# A nanobody against a DUF86 domain-containing protein

The target was a DUF86 domain-containing protein from Microbacteriaceae.

Target sequence: MRRTDRECLQDALDHLTVLQAHLAESDRDDQMVMDAAALRLSAAIDSVALVSEETRKGAIDGSSWRLIKSMRNRIVHAYGFMDPAVLRATFDDDIGGFERDVRRLLETLRIG

Starting nanobody, numbered sequentially: EVQLVESGGGLVQAGGSLRLSCVASGINSGLGNVAWYRQPPGNERDWVATIVFGLTDYADSVKGRFTVSRDNAKNTLYLQMNSLEPEDTATYYCWDQHRQIWGQGTLVTVSS

Here is the predicted structure of the unmutated complex.
């Protein structure tokens, strides 16, 4: 059975919810917490990657999406070379906006 | 109500440098996904640079000469433009993807 765009977006939100819980319940200086949050971020991005391009473009333009995928690739393929400060800044500065984009896409699909 | 205001444009000789700023007002969170675009006189608006998740990407025509950066504490997006060429003459706009808003633009004129 094919996973729908709505199901993929909900999967992404579920990962982001767990990510936020990790950051809220634990010491942000704890490397284990940061590793777990990074894994959840990569999983959330992978879930959005399964969404049709037409749907995703409703909130995330192509130049932004290319960079979002680049973050996922760094986590998955080059995590040991990643600057922890960049990752922390992503959690502090960008996760909220990303979550809002995913929620906006879900709201669009709820009607249709 | 959120507004984006660009500044720092002006007249500069080829080979020179300028730093553009884009300040967001009326927001209670950081800028998130933001980009610079430019519109040469009589032409379409072209993508210049994007910053998302602390990662950057550039149009081929400006790569190596322009640097985009963001200071979310000040709700400000920057574009450092070096080695300017007459072809860089344009009105420069900032774009906030999450909020789907454009700034009013700042004119950069590069004379030979």
């Amino acid at each position: 059975m094919r996973r729908t765009d709505r199901e993929c977006l909900q999967d992404a939100l579920d990962h982001l919810t767990v990510l936020q819980a990790h950051l809220a319940e634990s010491d942000r200086d704890d490397q284990m917490v940061m590793d777990a949050a990074a894994l959840r971020l990569s999983a959330a991005i992978d879930s959005v990657a399964l969404v049709s391009e037409e749907t995703r473009k409703g909130a995330i333009d192509g130049s932004s999406w290319r960079l979002i995928k680049s973050m996922r690739n760094r986590i998955v393929h080059a995590y040991g070379f990643m600057d922890p400060a960049v990752l922390r800044a992503t959690f502090d500065d960008d996760i909220g906006g990303f979550e809002r984009d995913v929620r906006r896409l879900l709201e669009t699909l709820r009607i249709g | 109500e959120v507004q984006l205001v660009e500044s720092g444009g002006g007249l500069v000789q080829a080979g020179g440098s300028l730093r553009l700023s884009c300040v967001a007002s009326g927001i209670n969170s950081g800028l998130g996904n933001v980009a610079w675009y430019r519109q040469p006189p009589g032409n379409e608006r072209d993508w210049v640079a994007t910053i998302v998740f602390g990662l950057t990407d550039y149009a081929d025509s400006v790569k190596g000469r322009f640097t985009v950066s963001r200071d979310n504490a000040k709700n400000t997006l920057y574009l450092q433009m070096n080695s300017l060429e007459p072809e860089d003459t344009a009105t420069y706009y900032c774009w906030d993807q999450h909020r789907q808003i454009w700034g009013q633009g700042t004119l950069v004129t590069v004379s030979s």

All structures and effects on binding were computed, not measured.

## CDR2 and the target's helices

For the p.Phe53Asn variant, binding probably deteriorated sharply. The binder's Phe53, in CDR2, had nestled among target Leu41, Ile68, Met71, Thr90, Asp94 and Phe98. With asparagine, no reliable binding mode emerged, suggesting that a small polar amide could not replace a ring in this largely hydrophobic pocket.

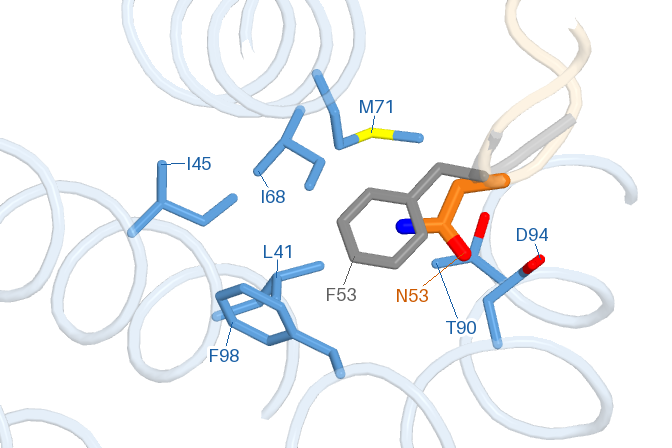
Mutation p.Phe53Asn overlaid on the earlier pose near target Leu41, Ile68, Met71 and Phe98, with the old side chain gray, the new one orange and target residues blue. In every panel, a dashed line is a polar contact in that particular model; the text counts only contacts that most of the models share.

What p.Asn33Ser, p.Thr50Ser, p.Gly54Ser and p.Leu55Phe together did to predicted binding was leave it about level with the incumbent, still the starting design. Binder Ser50 lost threonine's hydrogen bond to target Ser63, while Ser54 gained a backbone bond to target Asp94. Phe55 covered the same target residues as leucine (Leu67, Ser70, Met71 and Arg74), and position 33 remained marginal. Gains and losses may have cancelled, and the set was not kept.

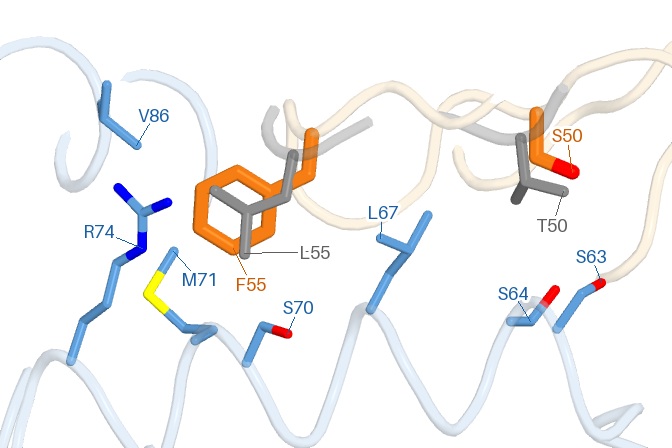
Mutations p.Leu55Phe and p.Thr50Ser beside target Ser63, Leu67, Met71 and Arg74.

The verdict on p.Val52Ile, p.Leu55Pro, p.Asp57Glu and p.Arg99Leu was much poorer predicted binding. No dependable pose was found. In the incumbent, binder Val52, Leu55 and Asp57 all lay against target Leu67, and Asp57 paired with target Arg66. Proline may have distorted CDR2, but its effect was not isolated.

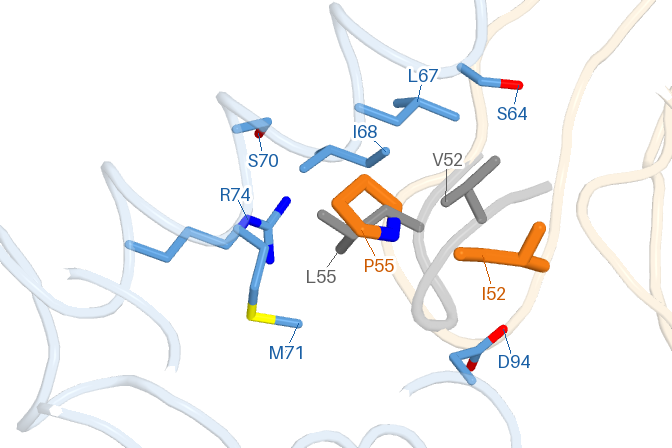
Mutations p.Leu55Pro and p.Val52Ile overlaid on the earlier pose near target Leu67, Ile68 and Met71.

The model estimated that p.Ser29Gly, p.Val52Arg, p.Phe53Tyr and p.Leu55Pro diminished binding. The nanobody docked differently, with Tyr53 hydrogen-bonding to target Asp101, Arg52 only grazing the surface, and Gly29 and Pro55 making no lasting contact. Losing the nonpolar side chains of Val52 and Leu55 plausibly loosened the hold on target Leu67.

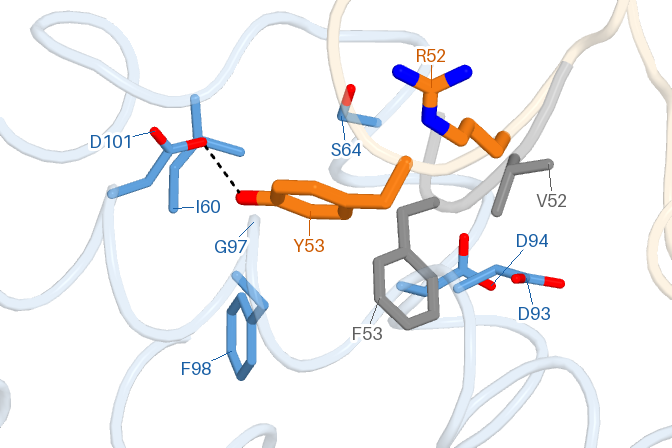
Mutations p.Phe53Tyr and p.Val52Arg near target Ser64, Asp94, Phe98 and Asp101, with the old binder overlaid on the new pose.

Variant p.Thr50Ile gave a predicted loss of affinity. Binder Thr50 had hydrogen-bonded to target Ser63 and touched Leu67, whereas isoleucine only rested against Ser63. Binder Gln97 also lost contacts with target Ile60 and Asp61. Because the earlier Ser50 combination had tolerated losing the Ser63 bond, added bulk may have mattered alongside the missing hydroxyl.

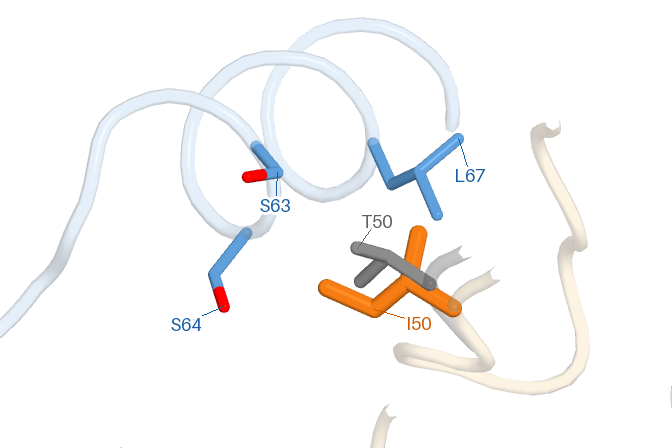
Mutation p.Thr50Ile beside target Ser63, Ser64 and Leu67.

## CDR1, CDR3 and the acidic residues

For the p.Gly32Ser variant, binding probably improved. Glycine in CDR1 had only brushed target Asp94, but serine hydrogen-bonded to it and to the backbone of Asp93. The binder's framework Arg70 also gained a salt bridge to target Asp93. A small hydrogen-bond donor apparently suited this acidic patch, despite some lost Gln97 contacts in CDR3. This variant became the incumbent.

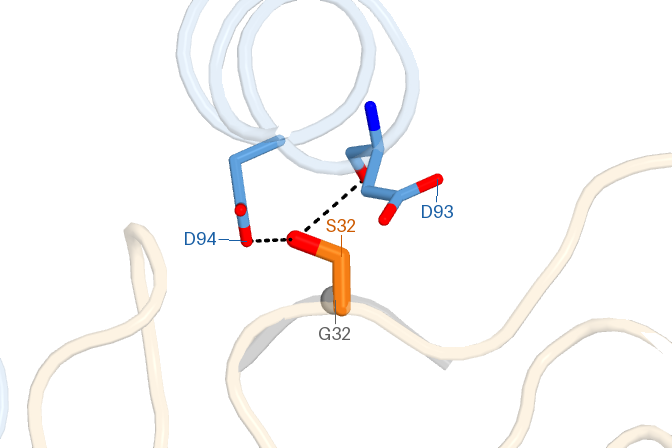
Mutation p.Gly32Ser beside target Asp93 and Asp94.

What p.His98Asn did to predicted binding was strengthen it. In CDR3, asparagine preserved histidine's hydrogen bonds to target Gly97, Asp101 and Arg104, while giving up packing against Asp101. A compact amide may have fitted more comfortably, although the contacts did not explain the gain. The mutation was carried forward with Ser32.

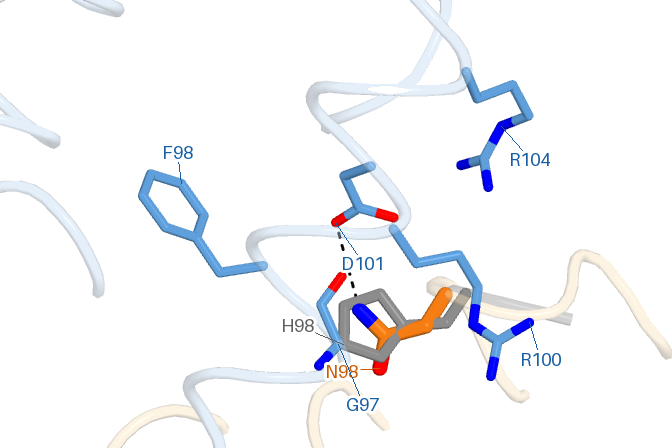
Mutation p.His98Asn among target Gly97, Asp101 and Arg104.

## The hydrophobic pocket and the edge at target Arg100

The verdict on p.Phe53Trp was poorer predicted binding. Tryptophan retained the pocket contacts and also reached target Ile45. However, its backbone lost the hydrogen bonds to target Thr90 and Asp94, and binder Arg70 lost its bridge to target Asp93. The larger ring probably displaced the loop slightly.

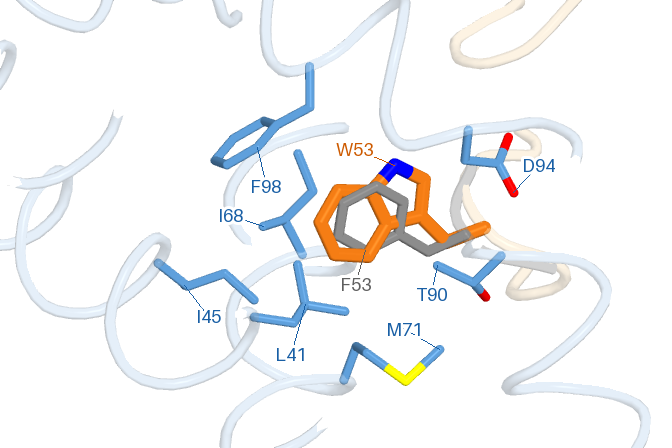
Mutation p.Phe53Trp among target Leu41, Ile45, Ile68, Met71 and Phe98.

The model estimated that p.Arg99His did not appreciably change binding. Binder Arg99 had sat near the like-charged target Arg100, and histidine replaced that apparent repulsion with simple contact. The incumbent stayed.

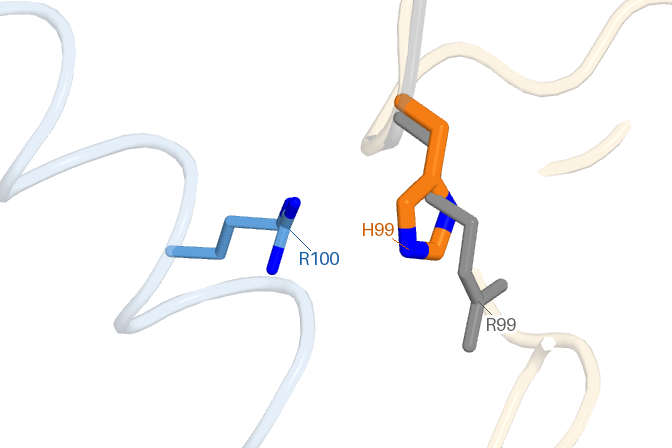
Mutation p.Arg99His beside target Arg100.

Variant p.Arg99Asp gave roughly equal predicted affinity. Aspartate formed a salt bridge with target Arg100, yet even this charge reversal did not displace the incumbent. The site may have been exposed enough for water to screen both attraction and repulsion.

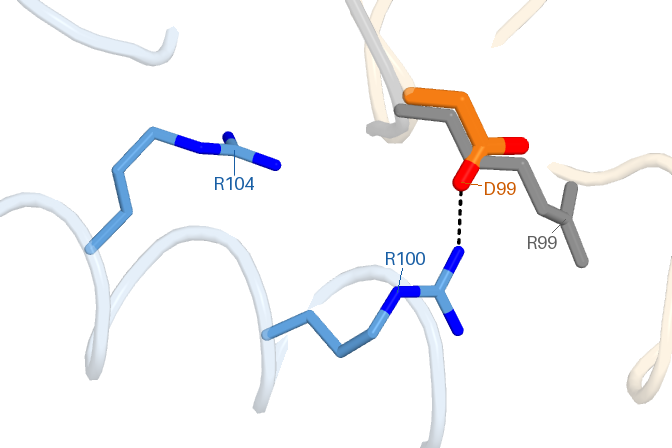
Mutation p.Arg99Asp near target Arg100 and Arg104.

## CDR1 and its neighbours

For the variant combining p.Asn28Asp, p.Gly30Arg, p.Asn33Ser and p.Tyr58Ser, binding probably improved. Binder Arg30 formed a salt bridge with target Asp93, where glycine had offered no stable contact. Ser33 kept asparagine's hydrogen bond to target Ser64, and positions 28 and 58 remained unengaged. Elsewhere, binder Trp95 gained a hydrogen bond to target Asp61, and Thr50 and Val52 settled against target Ser63 and Ser64. The salt bridge was a plausible contributor, but no mutation was tested alone. All four entered the incumbent.

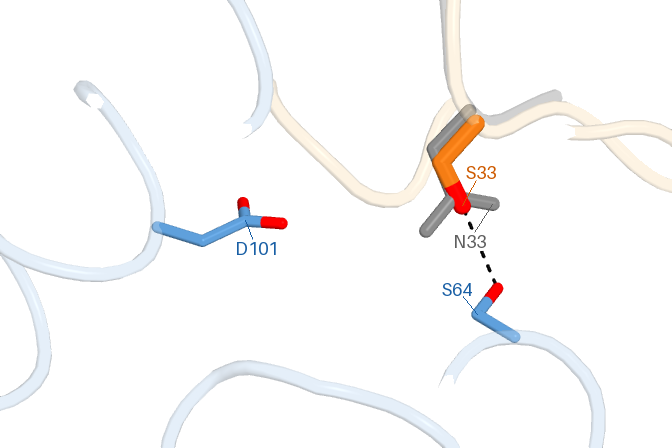
Mutation p.Asn33Ser near target Ser64 and Asp101.

What p.Ser33Arg did to predicted binding was weaken it greatly. Arginine kept the bond to target Ser64, reached the backbone of Ala59 and paired with Asp101. Meanwhile, binder Thr50 lost its hold on target Ser63, and Ser32 no longer packed against target Asp94. The long side chain seemingly made its own contacts at its neighbours' expense.

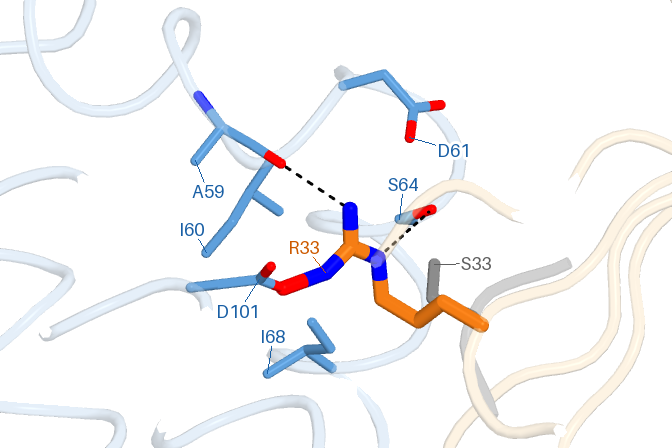
Mutation p.Ser33Arg among target Ala59, Ser64 and Asp101.

The verdict on p.Asp28Glu, p.Ser32Asp, p.Thr50Glu and p.Phe53Leu was much poorer predicted binding. Binder Asp32 abandoned target Asp94 for Arg100, and Leu53 no longer reached target Leu41 or Phe98. Glu50 still bonded to target Ser63, and Glu28 remained unengaged. Binder Ser33, Arg70 and Trp95 also lost polar contacts. Added negative charge near an acidic surface was one possible cause.

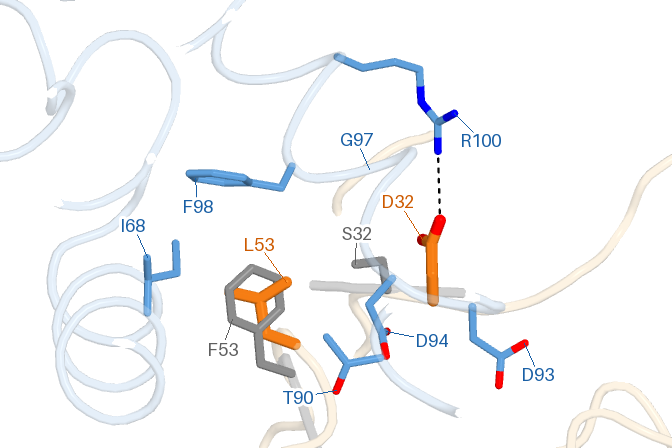
Mutations p.Phe53Leu and p.Ser32Asp near target Ile68, Asp94, Phe98 and Arg100.

## The pocket and its polar surroundings

The model estimated that p.Phe53Tyr left binding essentially unchanged. Tyrosine lost contact with target Leu41 and Phe98 but kept Ile68, Met71, Thr90 and the backbone bond to Asp94. A ring of similar size apparently sufficed, so those same lost contacts were unlikely to explain the Leu53 combination by themselves. Phe53 was retained.

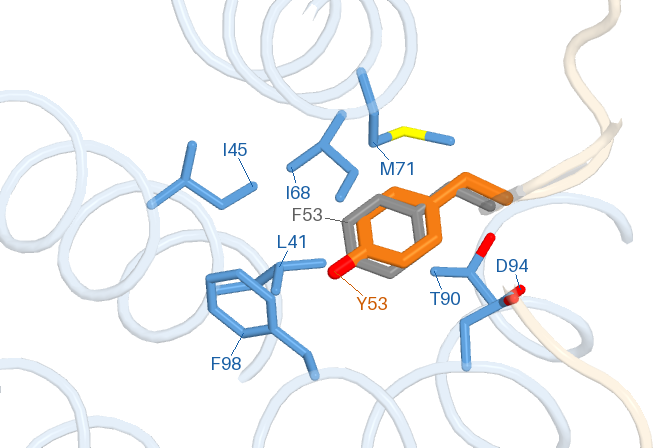
Mutation p.Phe53Tyr among target Leu41, Ile68, Met71, Thr90 and Phe98.

Variant p.Arg99Phe gave about the same predicted affinity. The ring lay against target Arg100, removing the like-charge pairing, while small gains and losses appeared elsewhere. As with histidine and aspartate, the position seemed indifferent to chemistry, and the incumbent stayed.

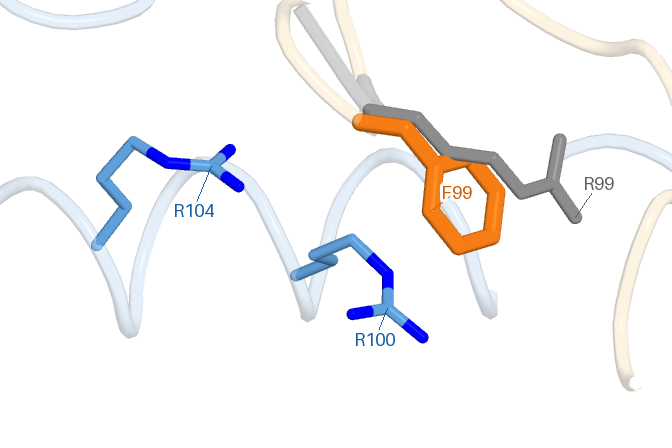
Mutation p.Arg99Phe near target Arg100 and Arg104.

For the variant combining p.Val52Leu, p.Phe53His, p.Gly54Tyr and p.Gln97Val, binding probably deteriorated severely. The complex could not be placed with confidence. The mutations reshaped the CDR2 tip and removed the amide of binder Gln97, whose hydrogen bonds had involved target Ala59, Asp61, Ser64 and Asp101. Either disruption might have been responsible.

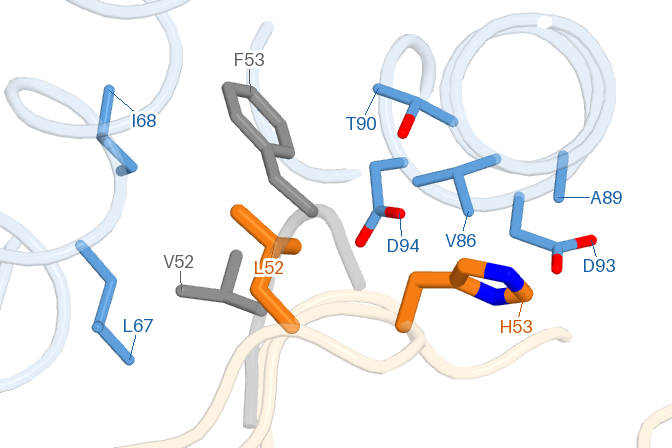
Mutations p.Phe53His and p.Val52Leu overlaid on the earlier pose near target Leu67, Ile68, Thr90 and Asp94.

What p.Arg30Gln, p.Thr50Val, p.Leu55Phe and p.Gln100Glu did to predicted binding was weaken it greatly. Binder Gln30 exchanged the salt bridge to target Asp93 for hydrogen bonds, and Val50, lacking a hydroxyl, scarcely met target Ser63. Binder Ser33 and Trp47 also lost their contacts with target Ser64 and Ser63. Phe55 preserved leucine's contacts. A new salt bridge from binder Glu100 to target Arg104 apparently could not compensate.

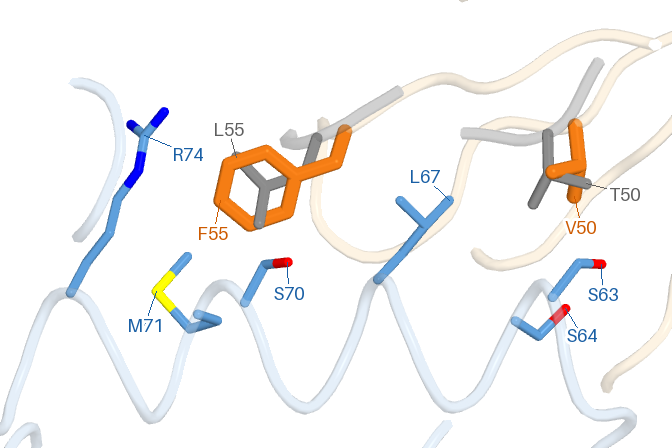
Mutations p.Leu55Phe and p.Thr50Val beside target Ser63, Ser64, Leu67 and Met71.

The verdict on p.Arg30Leu, p.Ser33Asp, p.Phe53Tyr and p.Thr56Ser was poorer predicted binding. Binder Leu30 touched target Asp93 without a salt bridge, and Asp33 kept the bond to target Ser64 but approached the like-charged Asp101. Ser56 remained peripheral, and CDR2 lost some packing. Since Tyr53 alone had been tolerated, the CDR1 charge changes were the likelier causes.

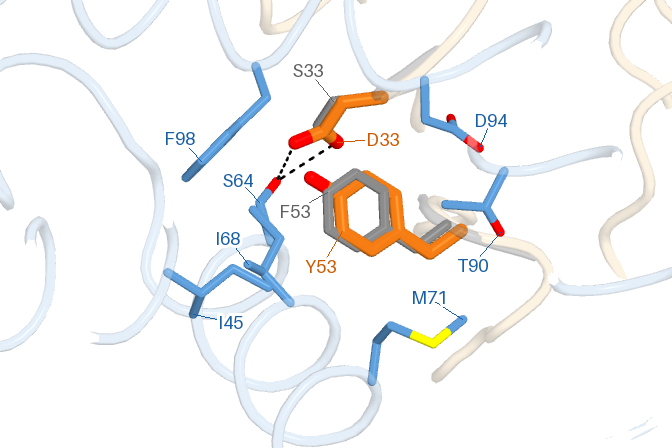
Mutations p.Phe53Tyr and p.Ser33Asp near target Ser64, Ile68, Met71 and Asp94.

The model estimated that p.Asn98Lys greatly diminished binding. Lysine lost asparagine's hydrogen bonds to target Asp101 and the Gly97 backbone, and brought its positive charge close to target Arg100. The site appeared to favor a shorter side chain able to make both bonds, as histidine and asparagine had. The incumbent stayed.

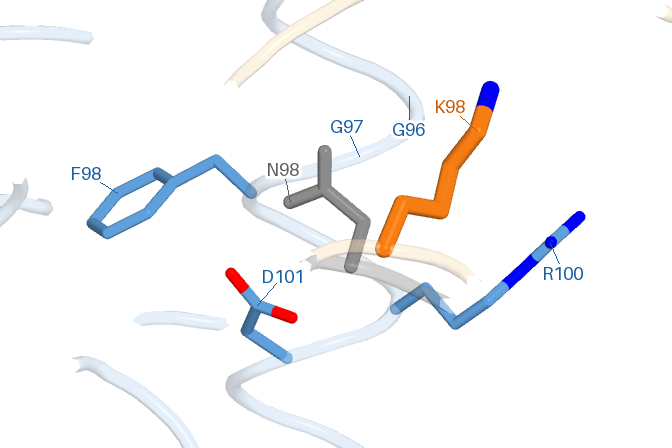
Mutation p.Asn98Lys near target Gly97, Arg100 and Asp101.

## What the target wants from a binder

The best design carried p.Asn28Asp, p.Gly30Arg, p.Gly32Ser, p.Asn33Ser, p.Tyr58Ser and p.His98Asn. Its interface was modelled with confidence, and its predicted binding was far better than that of the starting nanobody.

Final sequence: EVQLVESGGGLVQAGGSLRLSCVASGIDSRLSSVAWYRQPPGNERDWVATIVFGLTDSADSVKGRFTVSRDNAKNTLYLQMNSLEPEDTATYYCWDQNRQIWGQGTLVTVSS

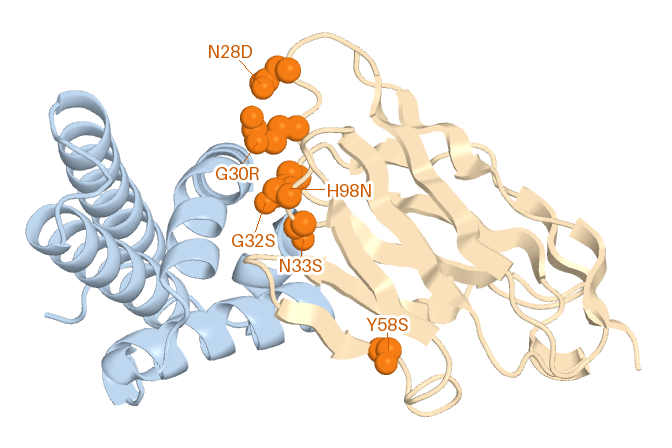
The final complex, with the target pale blue, the binder pale orange and side chains that differ from the start shown as orange spheres.

The predictions favored a core built on CDR2, with phenylalanine or tyrosine at binder position 53 in the pocket lined by target Ile68, Met71 and Thr90. The best design flanked this ring with nonpolar Val52 and Leu55 over target Leu67, placed Thr50 against target Ser63, and paired Asp57 with target Arg66.

Around that core, they favored hydrogen-bond donors and well-placed positive charge. Binder Ser32, Arg70 and, less certainly, Arg30 suited target Asp93 and Asp94. Position 33 accommodated a small neutral polar residue facing target Ser64. In CDR3, the amides of Gln97 and Asn98 engaged target Asp101 and nearby backbone, while position 99 tolerated varied chemistry.

The predictions disfavored asparagine or tryptophan at binder position 53, isoleucine at 50, and long cations at 33 or 98. Proline at 55 and acids at 32 or 33 were also suspect, although they were tested only in combinations. A new salt bridge offered no assurance of better predicted binding, particularly when established contacts were lost with it.